The target is the Coil containing protein from unclassified Caudoviricetes, or possibly one domain of it.

Target sequence: MKVLMSRDNPEGWKAEELFAAVISDLEEKNSYLAEQGSATCSRIMDHNNFMIGRLKQCKEAQEGVMEYLSSQLGDDKGPSDPRV

Starting nanobody, numbered sequentially along the chain rather than by an antibody scheme: QVQLQESGGGLVQAGGSLRLSCAASGGSFPLQSMAWFRQAPGKAREFAAGINDDGSRIDYEDSVKGRFTISRDNAKNTMYLQMNSLKPEDTAVYYCAADYAYYTSSARGESWYYYWGKGTQVTVSS

Modelled complex:
């Protein structure tokens, strides 16, 4: 099963948008965990924040590659991911 | 959860110096991005200085370059801001910020940081 956008999966995710969506879901989970107030929930939130940090880096790296390719090849107006 | 505690703020005359400290505790992972932000009265909170995990990457806002020095001591889990040649324009609440993401040019923005201290007041009188 393909998740990412490609010629064969045009309704798939752009990678940077997928990373943003997962970050948003983790932030929502953290809001719920914060309401619980337990030490266990606090440690899970810290783990989620670590994952968010890595996902932010992946998202920024992907945006940088897309910006570089746009400057070299002209604007890509299609749904293609440069890694397709 | 990471807790950040600033200290070292206070009242100082123009031309004087202060050293701010930010002690980090409670986290399970290394903090890869740390920064000082400041908010002057009636203004938006703005980036002042940022540092990566080992100090190999350091950024300063233009108005503080040459006067402020950011550093960190990972054995003490503490970040510092040495502020020299202080001006009345440096009057602000100074906030410590931290995140698990590796430091990049995006770390100059507030939205990069999940963890924040409550701030410490710096007042520079003429």
């Amino acid at each position: 099963m393909k998740v990412l956008m490609s010629r064969d999966n045009p309704e798939g995710w752009k990678a940077e948008e997928l990373f943003a969506a997962v970050i948003s879901d983790l932030e929502e989970k953290n809001s719920y965990l914060a309401e619980q107030g337990s030490a266990t929930c606090s440690r899970i939130m810290d783990h989620n924040n670590f994952m968010i940090g890595r996902l932010k880096q992946c998202k920024e790296a992907q945006e940088g590659v897309m910006e570089y390719l746009s400057s070299q090849l002209g604007d890509d107006k299609g749904p293609s991911d440069p890694r397709v | 959860q990471v807790q950040l505690q600033e200290s070292g703020g206070g009242l100082v005359q123009a031309g004087g110096s202060l050293r701010l400290s930010c002690a980090a505790s409670g986290g399970s992972f290394p903090l890869q991005s740390m920064a000082w932000f400041r908010q002057a009265p009636g203004k938006a909170r703005e980036f002042a200085a940022g540092i990566n995990d080992d100090g190999s990457r350091i950024d300063y806002e233009d108005s503080v370059k040459g006067r402020f020095t950011i550093s960190r001591d990972n054995a003490k889990n503490t970040m510092y801001l040495q502020m020299n040649s202080l001006k009345p324009e440096d009057t602000a609440v100074y906030y410590c910020a931290a995140d698990y993401a590796y430091y990049t040019s995006s770390a100059r923005g507030e939205s990069w940081y999940y963890y924040w201290g409550k701030g410490t007041q710096v007042t520079v009188s003429s």

All structures and binding effects described here are computed, and none is measured.

The first trial mutates the binder's tryptophan 112 to glutamine. This CDR3 residue lies against the target's Lys56 and hydrogen bonds to it through the backbone. The variant is predicted to bind worse, so the starting sequence remains the working design. No reliable binding mode emerges, perhaps because glutamine lacks the broad ring that covers the lysine's hydrocarbon stem.

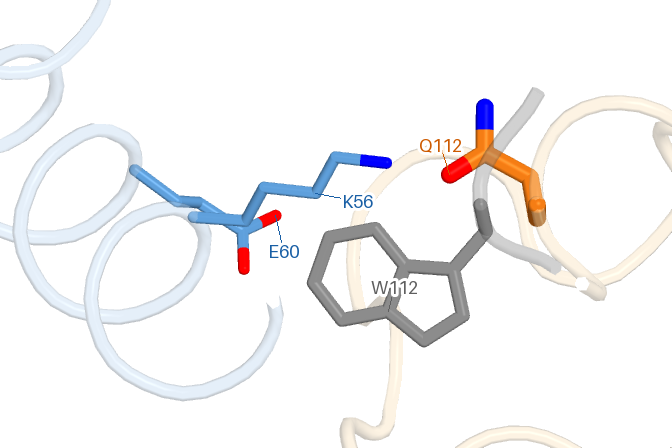
Tryptophan 112 to glutamine near Lys56 and Glu60, with the old side chain gray, the new one orange and target residues blue. These views use one predicted model apiece and draw its polar contacts as dashes; the text follows the consensus of the predictions, so the two can differ.

Also in CDR3, Ser106 hydrogen bonds to the target's Glu60, and the next trial changes serine 106 to glycine. It ranks worse, and its placement is uncertain. Glycine has no side chain to offer the carboxylate and may also loosen the loop.

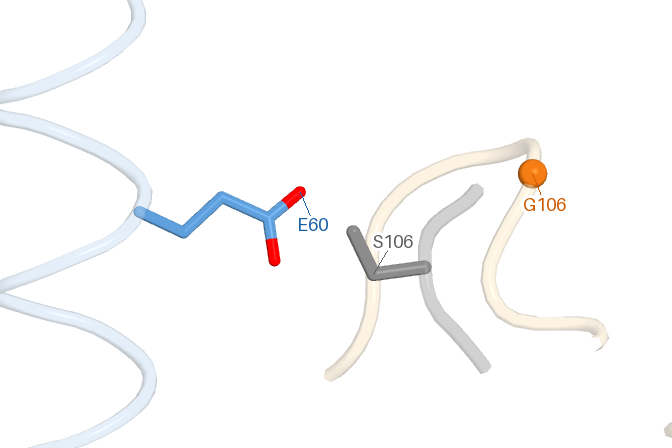
Serine 106 to glycine, laid onto the earlier pose, with the target's Glu60.

Two CDR3 mutations come together, tyrosine 100 to lysine and tyrosine 102 to glutamate. Tyr100 rests against the target's Asp46, Asn49 and Phe50, hydrogen bonds to Asp46, and makes a backbone hydrogen bond with Arg54. Tyr102 lies along the target's Arg54 and Gln57. The pair is predicted to bind far worse and has no dependable pose. Flexible charged chains probably replace the rings poorly, though the two effects cannot be separated.

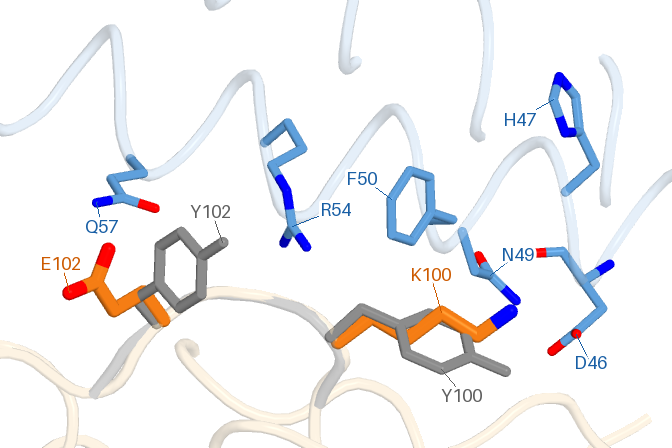
Tyrosine 100 to lysine and tyrosine 102 to glutamate, laid onto the earlier pose, with target residues including Asp46, Phe50 and Arg54.

Mutating serine 111 to threonine alters a CDR3 residue with no lasting hold on the target. The design ranks about the same, and the mutation is not kept. Threonine makes no consistent contact either, so its extra methyl group seems to matter little.

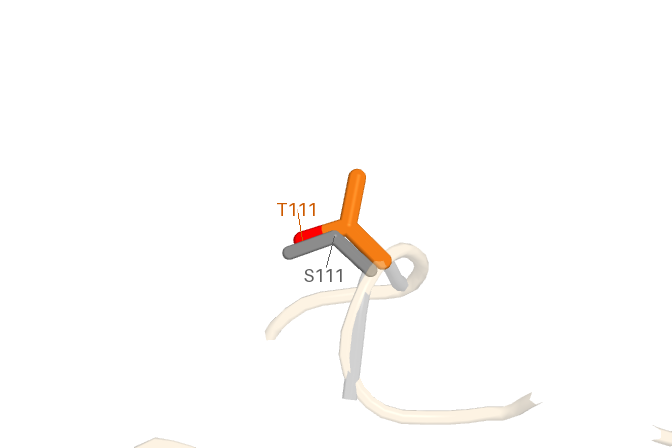
Serine 111 to threonine, with no target residue close enough to draw.

In CDR1, the binder's Phe29 leans on the target's Phe50. Changing phenylalanine 29 to tyrosine gives a variant that is predicted to bind better, and it becomes the working design. The ring still meets Phe50 and now also touches and hydrogen bonds to the target's His47. The added hydroxyl likely gains a polar partner without costing the aromatic contact.

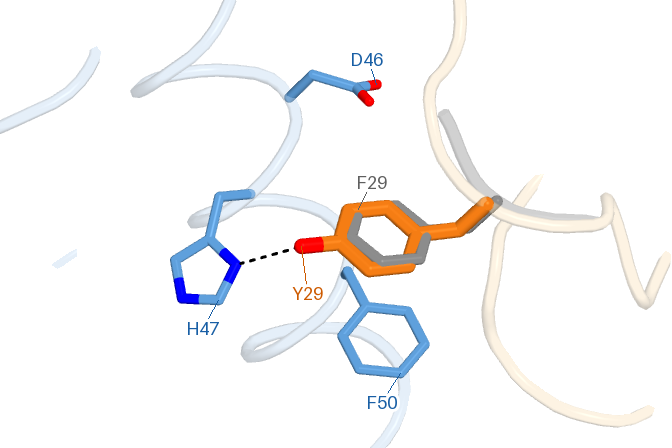
Phenylalanine 29 to tyrosine, with the target's Asp46, His47 and Phe50.

The next trial combines alanine 101 to glycine with tyrosine 102 to proline. Ala101 sits against the target's Gly53, while Tyr102 contacts Arg54 and Gln57, with a backbone hydrogen bond to the latter. This pair ranks better, and both mutations join the working design. Gly101 only grazes Gly53 and Arg54, and Pro102 rests on Gln57. Elsewhere, the binder's Gln32 gains a hydrogen bond to Arg54, and Trp112 settles against Lys56. A compact glycine-proline turn may let the loop sit closer to the helix, but neither mutation can be credited alone.

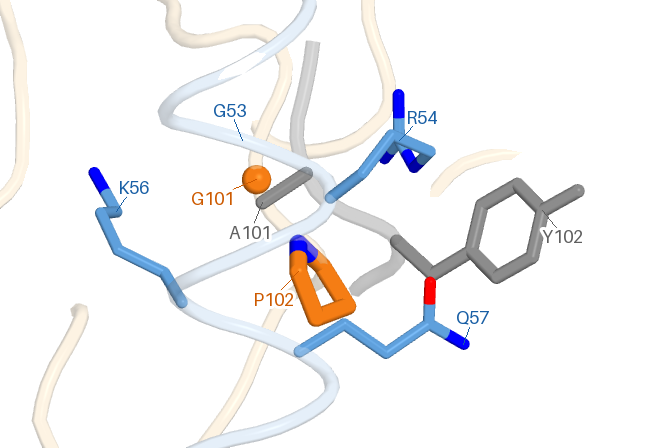
Alanine 101 to glycine and tyrosine 102 to proline, with the target's Gly53, Arg54, Lys56 and Gln57.

Tyr115 in CDR3 hydrogen bonds to the target's Asp46 and Asn49 and lies against Asn49. With tyrosine 115 to phenylalanine, predicted binding is essentially unchanged, and the working design keeps tyrosine. The ring stays on Asn49 while both hydrogen bonds vanish, suggesting that this hydroxyl adds little.

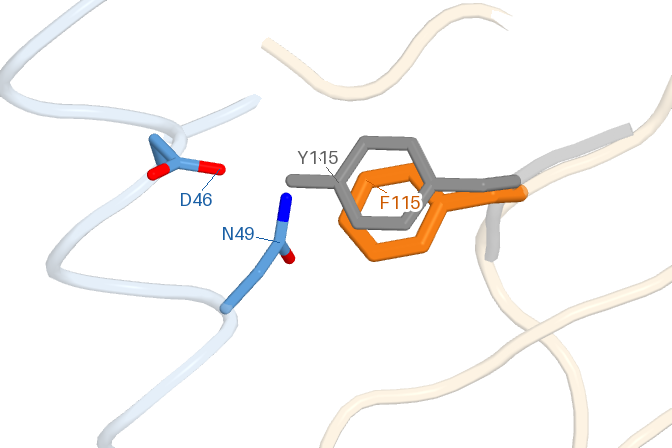
Tyrosine 115 to phenylalanine, with the target's Asp46 and Asn49.

Proline 102 to aspartate is tried with tryptophan 112 to phenylalanine. The proline touches the target's Gln57, and the tryptophan now spans Lys56 and Glu60, retaining its backbone bond to Lys56. The result ranks far worse, and the model cannot place it reliably. Releasing the proline's constraint, adding a charge or shrinking the ring could each be responsible.

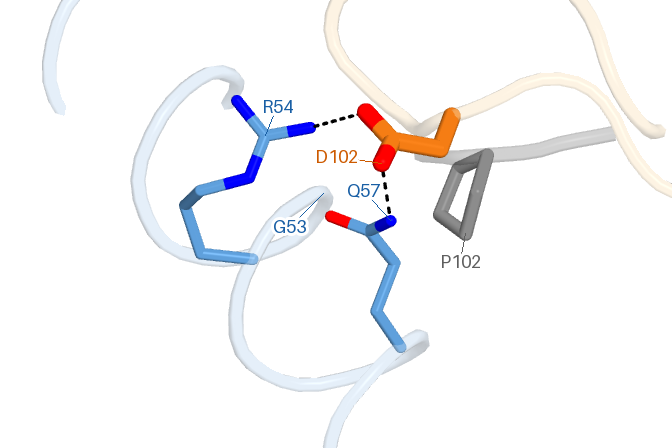
Proline 102 to aspartate, with the target's Gly53, Arg54 and Gln57.

Next comes glycine 101 to serine, where the binder just brushes the target's Gly53 and Arg54. This variant is predicted to bind far worse. Serine lightly touches Gly53 and Lys56, but the binder loses both Gln32's hydrogen bond to Arg54 and Asp99's salt bridge to Lys56. Beside Pro102, the loop may need glycine's small size or backbone freedom to keep those partners aligned.

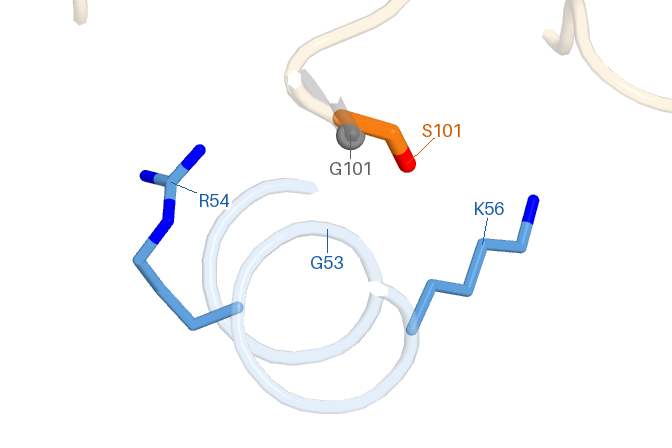
Glycine 101 to serine, with the target's Gly53, Arg54 and Lys56.

Another trial pairs glycine 27 to valine, in CDR1, with proline 102 to serine. Gly27 skims the target's Asp46, and Pro102 rests on Gln57. Together they rank far worse. Val27 finds no stable contact, and the binder's Gln1 leaves the target's Ser42. Yet Ser102 stays against Gln57 and adds a hydrogen bond to it, while the binder's Ser28 gains one to Asp46. The contacts do not explain so large a drop; altered loop shapes might.

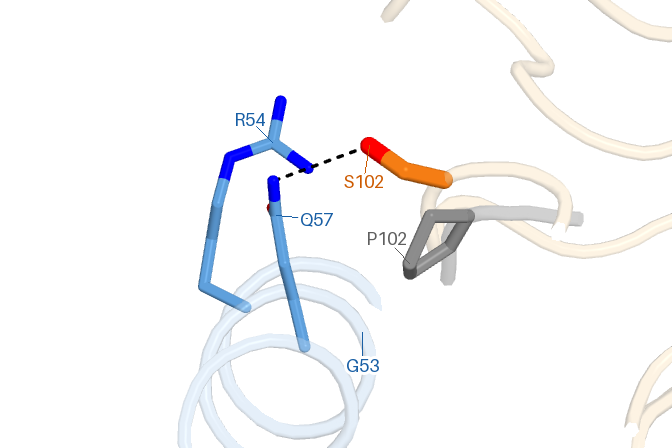
Proline 102 to serine, with the target's Gly53, Arg54 and Gln57.

Mutating tyrosine 100 to glutamine replaces the ring that contacts the target's Asp46, Asn49 and Phe50 and hydrogen bonds to Asp46. The design is predicted to bind far worse, with no trustworthy pose. Glutamine can form hydrogen bonds, but probably cannot fill the same flat space.

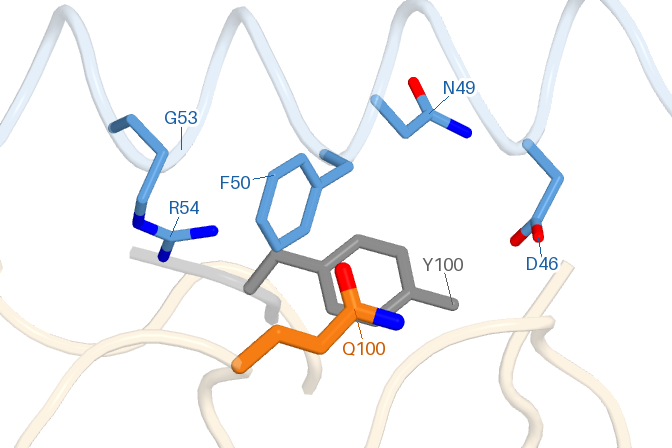
Tyrosine 100 to glutamine, with target residues including Asp46, Asn49 and Phe50.

Tyrosine 100 to phenylalanine is then combined with threonine 104 to valine. In CDR3, Tyr100 hydrogen bonds to the target's Asp46 and Thr104 to Glu60, each also lying against its partner. This combination ranks far worse. Both replacements keep their packing but lose those hydrogen bonds, and the binder's Trp112 slips off Glu60. New bonds from the binder's Ser28 to Asp46 and Ser105 to Glu60 apparently do not compensate. At least one lost hydroxyl likely matters, though which is unresolved.

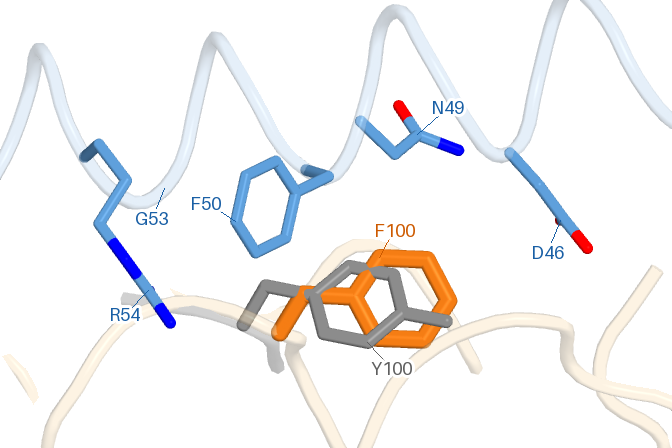
Tyrosine 100 to phenylalanine, with target residues including Asp46, Asn49 and Phe50.

Ser28 in CDR1 makes a backbone hydrogen bond with the target's Asp46. After serine 28 to glycine, the design ranks about level, and serine is retained. The bond survives, as one would expect of a contact that needs no side chain.

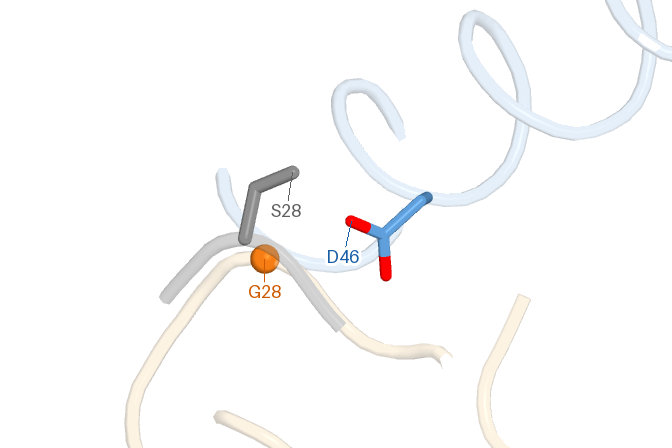
Serine 28 to glycine, with the target's Asp46.

The following trial changes tyrosine 29 to tryptophan. Tyr29 nestles against the target's Asp46, His47 and Phe50, hydrogen bonding to His47. The variant is predicted to bind far worse and has no settled position. The larger ring may not fit, and it cannot put a hydroxyl where tyrosine does.

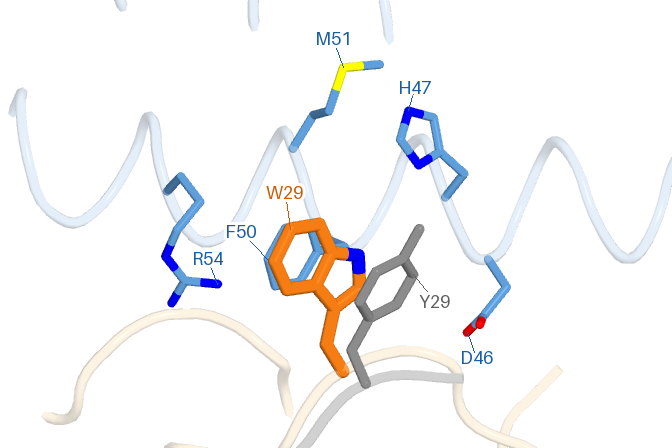
Tyrosine 29 to tryptophan, laid onto the earlier pose, with target residues including Asp46, His47 and Phe50.

Mutating serine 106 to lysine revisits the binder's hydrogen bond to the target's Glu60. This one ranks better and becomes the working design. Lys106 lies along Glu60 and forms salt bridges with both Glu60 and the target's Glu63. Reaching these acids appears to outweigh any repulsion from the target's nearby Lys59.

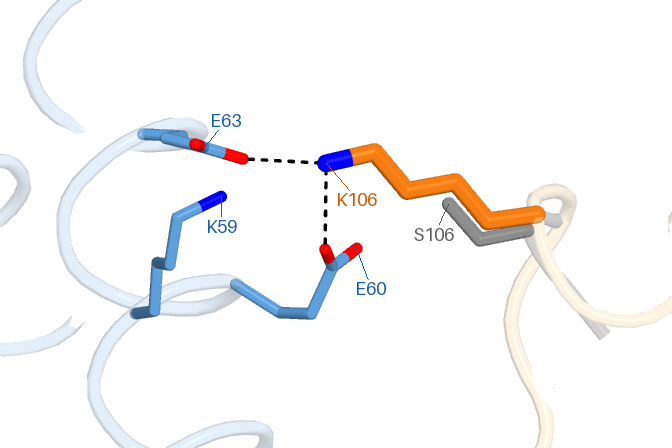
Serine 106 to lysine, with the target's Lys59, Glu60 and Glu63.

Back in CDR1, tyrosine 29 to leucine swaps out the residue that touches the target's Asp46 and Phe50 and hydrogen bonds to His47. It ranks far worse, and the model finds no convincing arrangement. Leucine offers neither a flat ring nor a hydroxyl, so hydrophobicity alone seems insufficient.

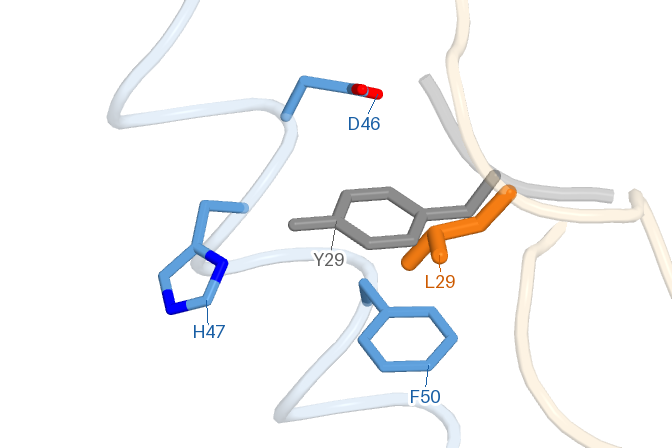
Tyrosine 29 to leucine, laid onto the earlier pose, with the target's Asp46, His47 and Phe50.

With tyrosine 100 to tryptophan, the mutation again falls on the ring facing the target's Asp46, Asn49 and Phe50. The variant is predicted to bind far worse, and its pose is doubtful. Tryptophan is probably too bulky here, and it lacks the hydroxyl that reaches Asp46.

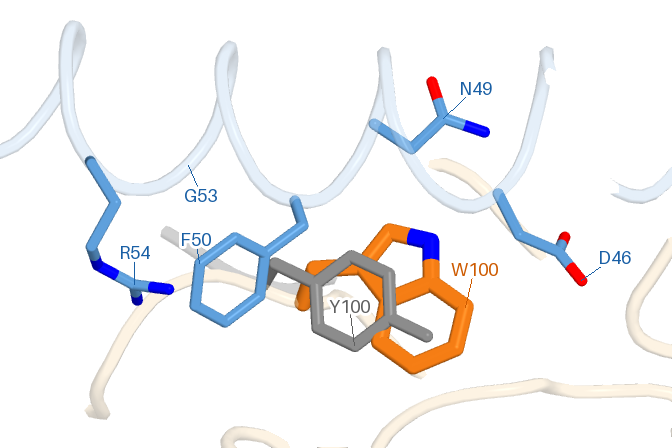
Tyrosine 100 to tryptophan, with target residues including Asp46, Asn49 and Phe50.

Changing tyrosine 100 to glycine strips that side chain away from the same target residues. The design ranks far worse. Gly100 keeps only the backbone bond to Arg54. The binder's Gln1 and Val2 gain backbone bonds to Asp46, while Ser28 loses its own and Gln1 leaves the target's Met45. The binder seems to shift without making up for the missing ring.

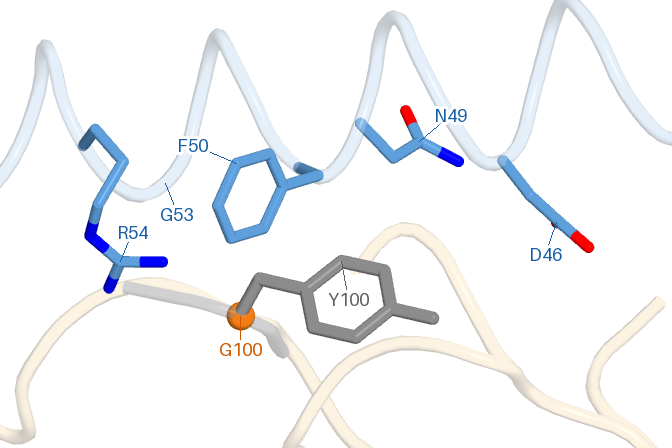
Tyrosine 100 to glycine, with target residues including Asp46, Phe50 and Arg54.

Serine 28 to aspartate is paired with tryptophan 112 to leucine. Ser28 has its backbone bond to the target's Asp46, and Trp112 covers Lys56 and Glu60, with a backbone bond to Lys56. The pair is predicted to bind far worse. Asp28 forms a salt bridge with the target's Arg43 but sits near the like-charged Asp46, and Leu112 has no lasting contact. The binder's Gln32 trades Arg54 for Gln57, Asp99 loses Lys56, and Gln1 leaves Met45. Charge repulsion, the lost ring or both could account for this.

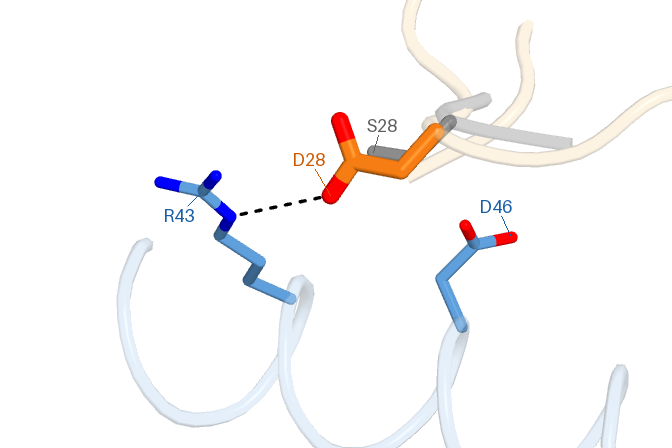
Serine 28 to aspartate, with the target's Arg43 and Asp46.

The best design overall carries phenylalanine 29 to tyrosine, alanine 101 to glycine, tyrosine 102 to proline and serine 106 to lysine. It ranks far better than the start, and its predicted interface is moderately confident.

Final sequence: QVQLQESGGGLVQAGGSLRLSCAASGGSYPLQSMAWFRQAPGKAREFAAGINDDGSRIDYEDSVKGRFTISRDNAKNTMYLQMNSLKPEDTAVYYCAADYGPYTSKARGESWYYYWGKGTQVTVSS

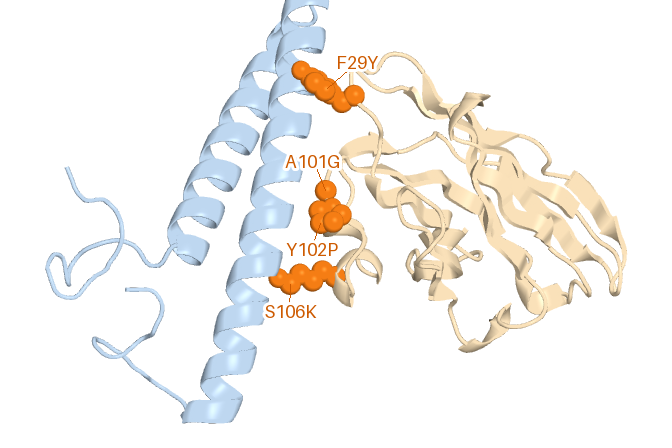
The final complex, with the target pale blue, the binder pale orange and side chains that differ from the start as orange spheres.

Along this helical face, the predictions favor tyrosines at binder positions 29 and 100, both meeting the target's Phe50, with hydroxyls reaching His47 and Asp46 respectively. They favor glycine and proline at 101 and 102, opposite the target's Gly53 and Gln57, in a loop that lets the binder's Gln32 reach Arg54 and Asp99 pair with Lys56. Farther along, they favor tryptophan at 112 over the target's Lys56 and Glu60, and a long, positive side chain at 106 for Glu60 and Glu63.

Conservative or small replacements at binder positions 28, 111 and 115 make little predicted difference. The predictions argue against resizing the tyrosines at 29 and 100, giving position 101 a side chain beside the proline, or removing the ring at 112. Acidic residues at 28 and 102 also look unpromising, although they appear only alongside other mutations.